Side-chain changes in a minibinder against a GspH/FimT family protein

A phenylalanine opened the chain of the target, a GspH/FimT family protein from Enterobacterales, and lay beside a largely hydrophobic site formed by a helix, strands and loops. A 71-residue minibinder faced this site mainly through its fourth helix. All structures and outcomes were computed, and no affinity was measured.

Target sequence: FGQQLKALVDYGSDRAVLDGNIVGLVMTADKYRLVTLEDKNGERHWVSLSAGRITTRGDFPPEMHVSLTPQRLAATVTSEPQVLFLPDGEISRFTLALQSRDNAHHFRVVSQG

Starting binder: SNTIPVTKEEFDRLAADYPPEAREFMRARIGPDGILDIDTVLREAPRAMRQRVFLYSIIIGMELFVERARQ

Predicted starting complex, target first:
């Protein structure tokens, strides 16, 4: 798990710098994928990042239940990334929380940006 | 609250394939009580590696979470 996610994170960070564009990580309770911002017909859209040989999506282990805040600002969570890889290397603002199914284990990280 | 309970031994196992500069930077910030403070990592990291070591810290936290949930 962690090696695959690290490779995806490394690739997303490198592409943001190389392309001069924003790369995002979309997370749901059980899956993650890389996206990038594309401008078509004057409208900006998140599209899946195409990587050739690099895996740009995966599954969280079943022991994880992933949640992100703010949920209120992310009304359409399925396509909008919660973590941004900015071209200048700055960190986006988010809170990541993990909880095991028996509620015995927790992990929480806050980025203030 | 922005801390990862991780020993240097656990870190060495989980981060074995991490870039050496990032690995040594993070390892040096694991205290004798086995705690990596993510806010300290963010404050002290060179700008060129700051995002990367932050995300690596999160991945370490996730890996440990999974291992401990499976025990």
């Amino acid at each position: 798990f962690g090696q695959q996610l690290k490779a995806l994170v490394d690739y997303g960070s490198d592409r943001a710098v190389l392309d001069g564009n924003i790369v995002g990580l979309v997370m749901t309770a059980d899956k993650y994928r890389l996206v990038t911002l594309e401008d078509k017909n004057g409208e900006r859209h998140w599209v899946s990042l195409s990587a050739g040989r690099i895996t740009t999506r995966g599954d969280f282990p079943p022991e994880m239940h992933v949640s992100l805040t703010p949920q209120r600002l992310a009304a359409t969570v399925t396509s909008e990334p919660q973590v941004l890889f900015l071209p200048d290397g700055e960190i986006s603002r988010f809170t990541l929380a993990l909880q095991s199914r028996d509620n015995a284990h927790h992990f929480r990280v806050v980025s203030q940006g | 609250s922005n801390t990862i309970p991780v020993t240097k031994e656990e870190f060495d196992r989980l981060a074995a394939d991490y870039p050496p500069e990032a690995r040594e930077f993070m390892r040096a910030r694991i205290g004798p009580d086995g705690i990596l403070d993510i806010d300290t990592v963010l404050r002290e990291a060179p700008r060129a590696m700051r995002q990367r070591v932050f995300l690596y810290s999160i991945i370490i936290g996730m890996e440990l979470f999974v291992e401990r949930a499976r025990q």

Each step introduced mutations into the parent, the best binder so far, and was compared with it.

Step 1 was I58F/R68Y. I58 had packed against target F94 and V109, and the backbone of R68 had hydrogen-bonded to target H105. The variant was predicted to bind worse and was dropped. F58 traded F94 for target L96, while Y68 packed on H105 without the bond. The larger ring at 58 may have crowded neighboring binder residues, several of which lost contacts.

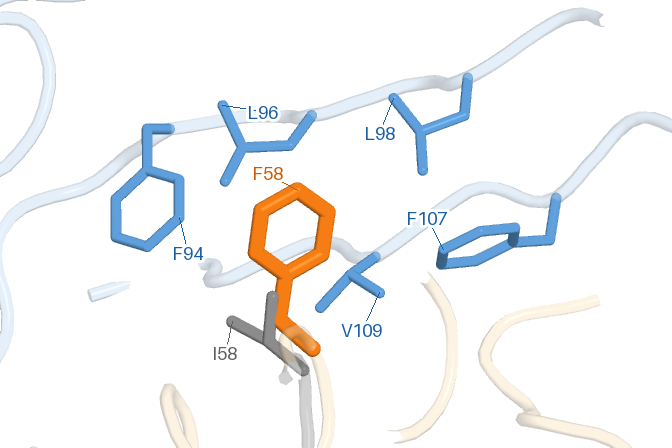
I58F near target F94, L96 and V109, with the old side chain gray, the new one orange and target residues blue. Each close-up shows one of several predicted models, with close polar atoms joined by dashes; the text follows the consensus of the predictions, so the two can differ.

Step 2 introduced M26I/F54L. M26 had no steady target contact, whereas F54 lay against target I91, F94, V109 and S111. The calculation favored the pair, and it became the parent. L54 kept only I91 and F94, I26 made no steady contact, and binder I4 gained target V109. The smaller leucine may have eased packing, although an effect of I26 within the binder was also possible.

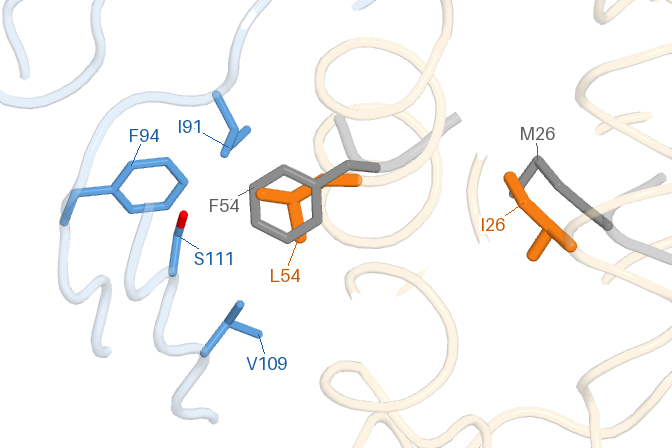
F54L and M26I, with target I91, F94, V109 and S111.

In step 3, Y18R/P19D replaced a loop tyrosine that packed on target K6 and a proline that grazed it. Binding was predicted to be greatly impaired, so the parent stayed. R18 touched K6 and target A7 and formed a salt bridge with target D10; D19 had no steady contact. The new charge pair probably could not offset losing the aromatic ring or the proline's rigidity.

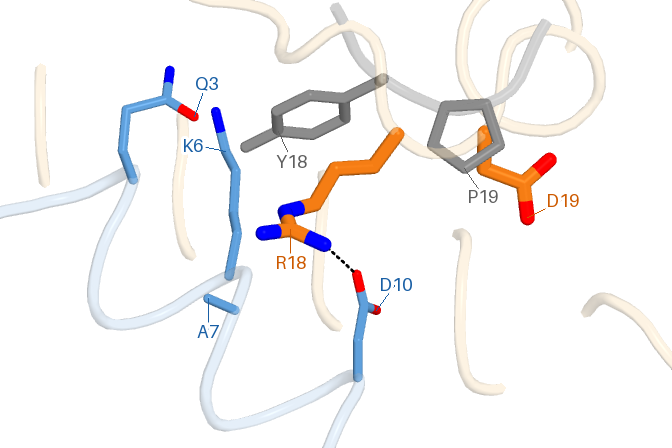
Y18R and P19D, with target K6, A7 and D10.

Step 4 combined L54K/E63Q. L54 had contacted target I91 and F94, and binder E63 had hydrogen-bonded to the backbone of target G2. Predicted binding was essentially unchanged, and the parent was retained. K54 hydrogen-bonded to target S111 instead, while Q63 only packed on G2. Position 54 seemed to border both nonpolar and polar surface, allowing either kind of contact.

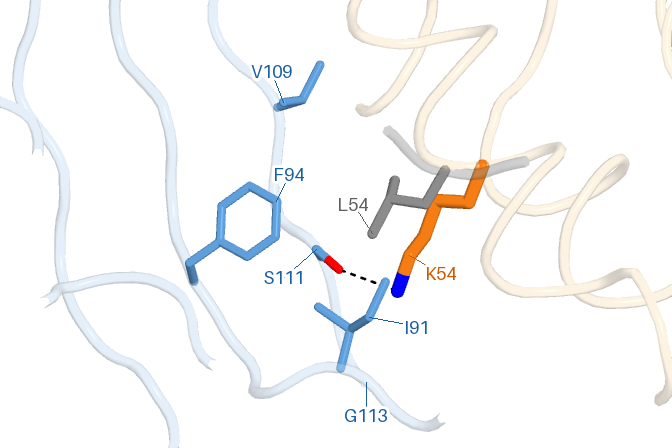
L54K, with target I91, F94 and S111.

Step 5 made M49I/V66L. M49 had no steady contact, and V66 touched only target P61. This design was expected to be a stronger binder and was carried forward. I49 also lacked steady contact, but L66 reached target F1, P61, E63 and M64. Fuller coverage of this mostly nonpolar patch was the likeliest explanation, though V66L was not tested alone.

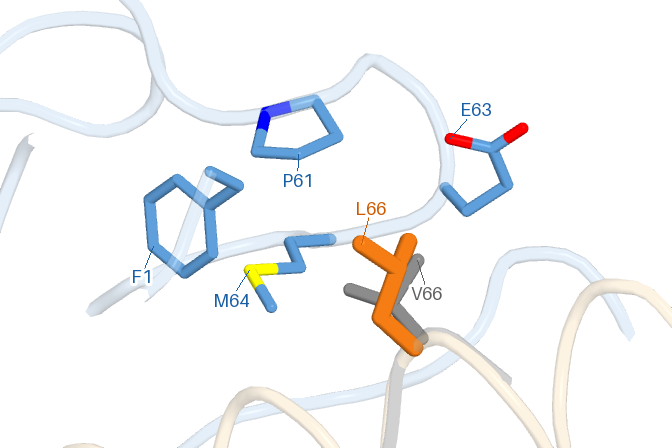
V66L, with target F1, P61, E63 and M64.

Step 6, N2Y/I38A, altered N2, which hydrogen-bonded to the backbone of target V110, and I38, which packed on target V109. The pair was strongly disfavored by the calculation and discarded. Y2 lay against target R108 and V109 without the bond, and A38 lost steady contact. Both changes plausibly loosened the hold on this strand.

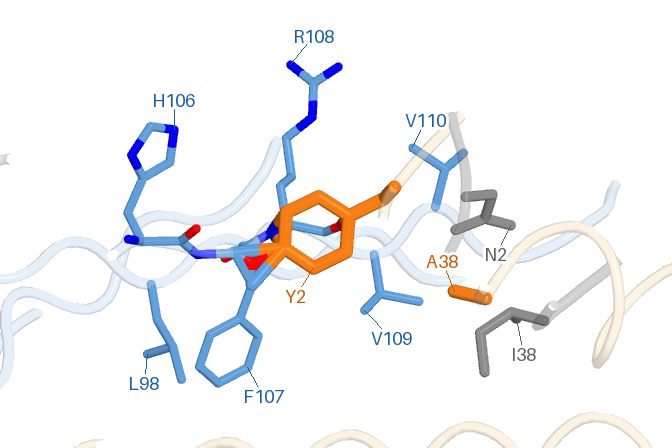
N2Y and I38A, with target R108, V109 and V110.

Step 7 tested M62G/R68N. M62 had nestled among target F1, L5, F60, M64, L98 and F107, and R68 had regained its backbone bond to target H105. The mutations were predicted to destabilize the complex and were not kept. N68 preserved the bond, but G62 scarcely reached the pocket. Glycine probably left a cavity and made the helix less stable.

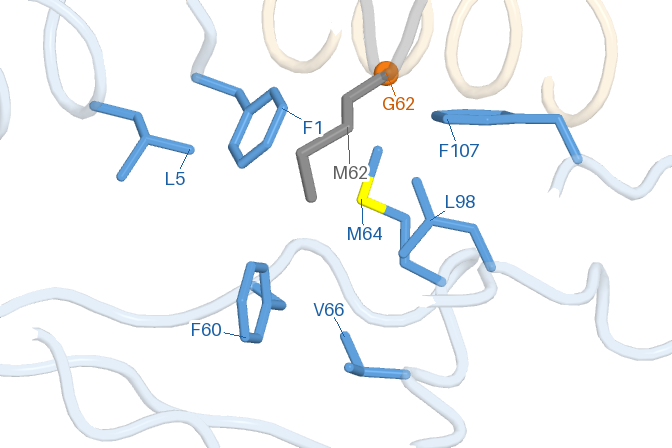
M62G, with target F1, L5, F60, M64, L98 and F107.

R52K/L66H followed in step 8. R52 had formed salt bridges with target D10 and D14 and a hydrogen bond with target S13; L66 covered the patch around target F1. A much weaker binder was expected, and the parent stood. K52 kept the salt bridges but not the hydrogen bond. H66 bonded to target E63 but lost F1 and M64, suggesting that a polar ring suited this patch poorly.

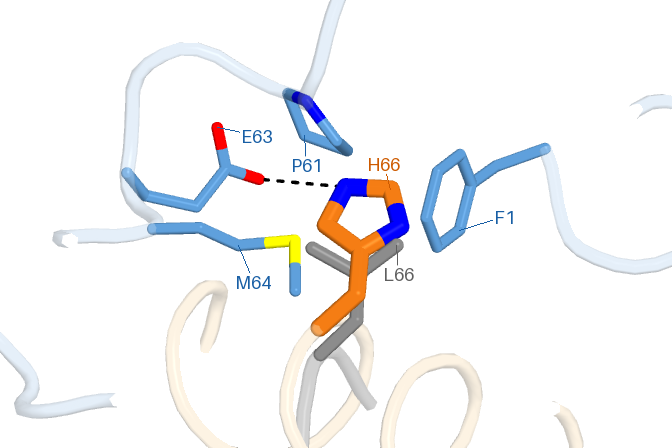
L66H, with target F1, P61, E63 and M64.

Step 9 applied Q51L/R52L. Q51 had hydrogen-bonded to the backbone of target L84, and R52 engaged target D10, S13 and D14. The pair was predicted to improve binding and became the parent. L51 packed against target F85 and I91, while L52 only brushed target V9, D10 and S13. Burying nonpolar surface at 51 apparently outweighed the lost polar contacts.

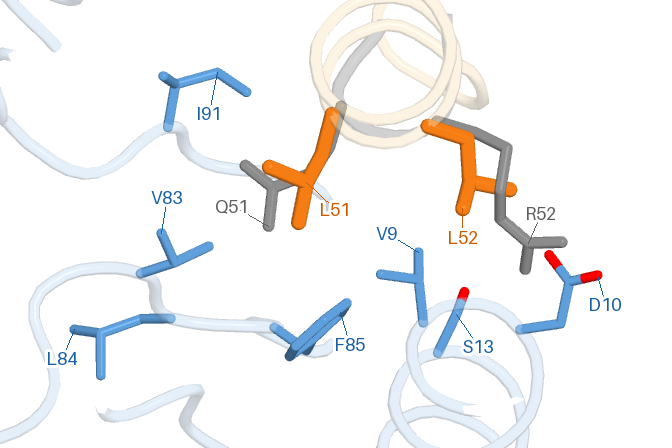
Q51L and R52L, with target V9, D10, S13, F85 and I91.

In step 10, L52Q/F65S changed the lightly engaged L52 together with F65, which rested on target M64, L98, Q99, S100, H105 and H106. The variant was predicted to bind far worse and was set aside. Q52 had no steady contact, and S65 merely grazed S100 and H105. Removing the ring's broad packing was probably the greater loss.

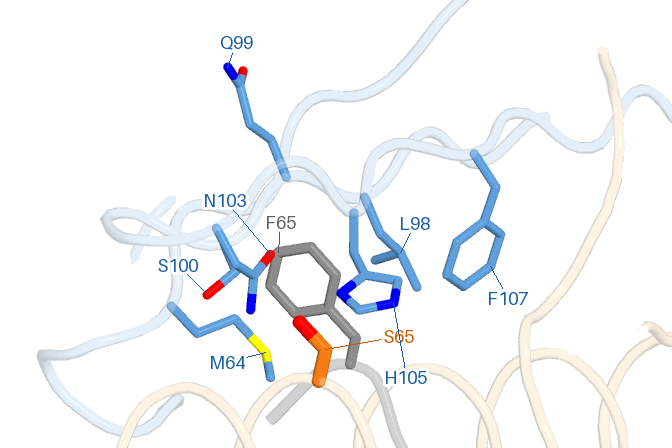
F65S, with target M64, L98, Q99, S100 and H105.

Step 11 was N2S/Y56V. N2 had bonded to the target V110 backbone, while Y56 packed on target K6 and D10 and hydrogen-bonded to D10. Marked destabilization of the complex was predicted, leaving the parent in place. S2 kept the backbone bond, whereas V56 only skimmed target V9. This pointed toward the lost tyrosine, without clearing the serine.

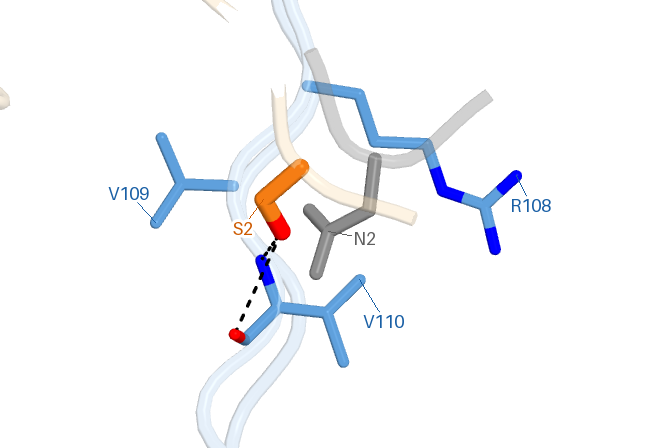
N2S, with target R108, V109 and V110.

Step 12 introduced L52R/V53L. L52 had made only glancing contacts, and V53 no steady ones. The calculation showed no clear preference, so the parent remained. R52 recovered its salt bridges to target D10 and D14 and its bond to target S13; L53 stayed off the target. These interactions seemed to add little overall, perhaps because charged groups give up water to form them.

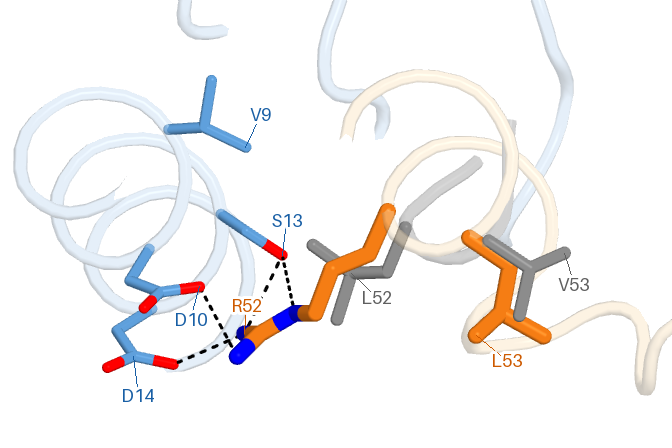
L52R and V53L, with target D10, S13 and D14.

Step 13, L51Q/G61A, changed L51, which packed on target F85 and I91, and G61, which just reached target F107. The result was expected to be a weaker binder and was dropped. A61 packed on F107, and Q51 hydrogen-bonded to the target L84 backbone and target S92. These bonds apparently did not replace the leucine's packing.

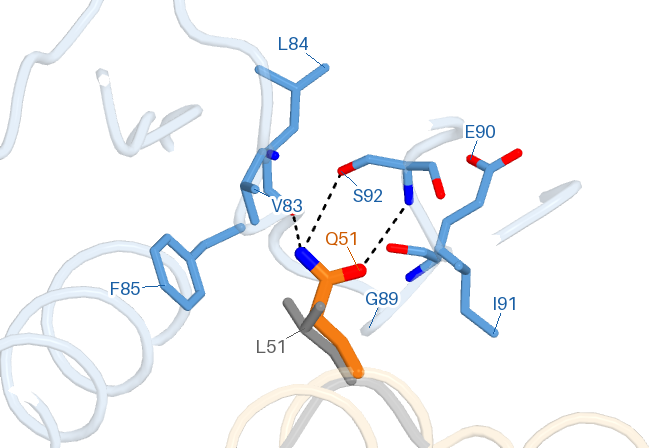
L51Q, with target L84, F85, I91 and S92.

Step 14 made L51Q/I60L, again altering the leucine on target F85 and I91, now alongside an isoleucine with no steady contact. Far worse binding was predicted, and the parent was kept. Q51 touched F85 and bonded to the backbone of target L84 and L86, while L60 stayed off the target. The contacts did not readily explain the larger penalty than in step 13.

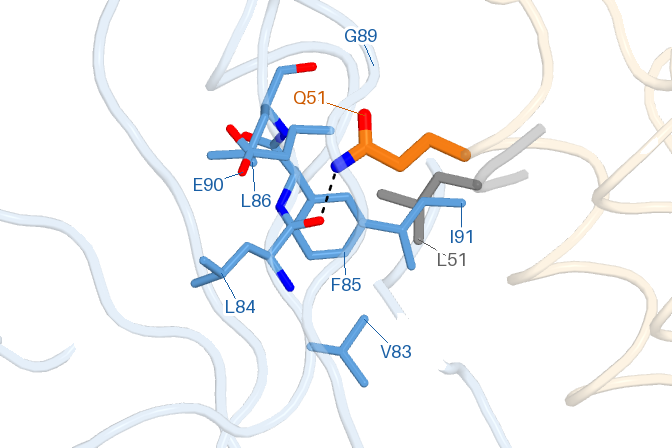
L51Q, with target L84, F85, L86 and I91.

Step 15 paired N2W/R50V. N2 had held the target V110 backbone, and R50 had packed on target I91. The calculation heavily disfavored the variant, which was discarded. No reliable bound arrangement emerged, so new contacts could not be assigned. Tryptophan may have been too bulky beside the strand, but R50V could equally have been responsible.

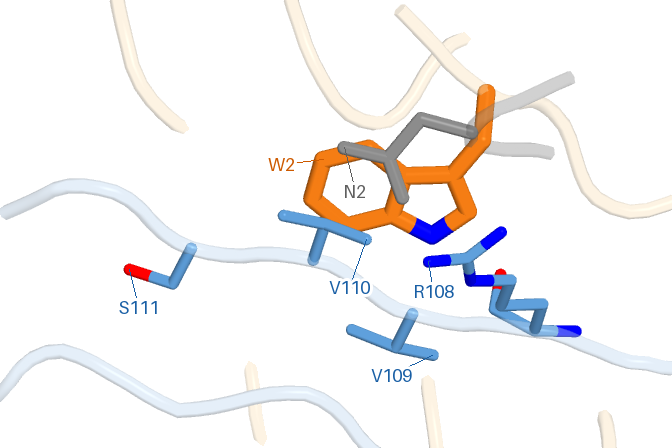
N2W, with target R108, V109, V110 and S111.

Step 16 combined R47E/L51A. R47 had hydrogen-bonded to the backbone of target D88, and L51 lay on target F85 and I91. The mutations were predicted to impair binding and were not adopted. E47 hardly touched D88, and A51 only brushed target V83 and L84. Repulsion between the acidic residues and lost nonpolar packing were both plausible causes.

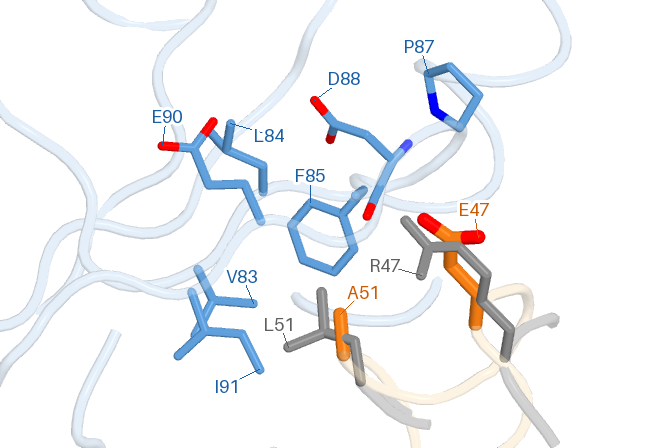
L51A and R47E, with target V83, L84, F85, D88 and I91.

The best design came from step 9 and carried M26I/M49I/Q51L/R52L/F54L/V66L. It was predicted to bind far better than the starting design, with a confidently modelled interface.

Final binder: SNTIPVTKEEFDRLAADYPPEAREFIRARIGPDGILDIDTVLREAPRAIRLLVLLYSIIIGMELFLERARQ

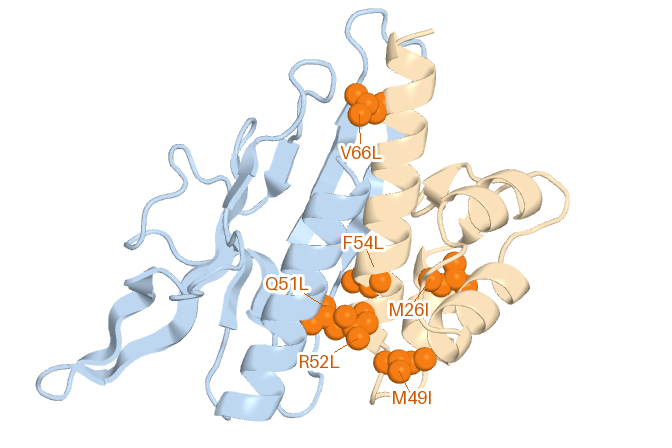
The final complex, with the target pale blue, the binder pale orange and side chains differing from the start as orange spheres.

Overall, the predictions favored a nonpolar face on the binder's fourth helix, although paired mutations left individual contributions uncertain. They preferred leucine at 51 against target F85 and I91, isoleucine at 58 against F94 and V109, methionine at 62 in the pocket by F1 and L98, phenylalanine at 65 by L98 and H105, and leucine at 66 by F1 and P61. Binder L55 and I59, never varied, completed this face. Around it, the favored designs kept Y18 and Y56 against the target helix, N2 and I38 against the V109–V110 strand, and R47 near target D88. Position 52 appeared to accept leucine or arginine, and 54 leucine or lysine. The calculations disfavored variants that shrank the main packing residues, put polar side chains at 51 or 66, or placed aromatic rings at 2 or 58, and added salt bridges were no dependable substitute for packing.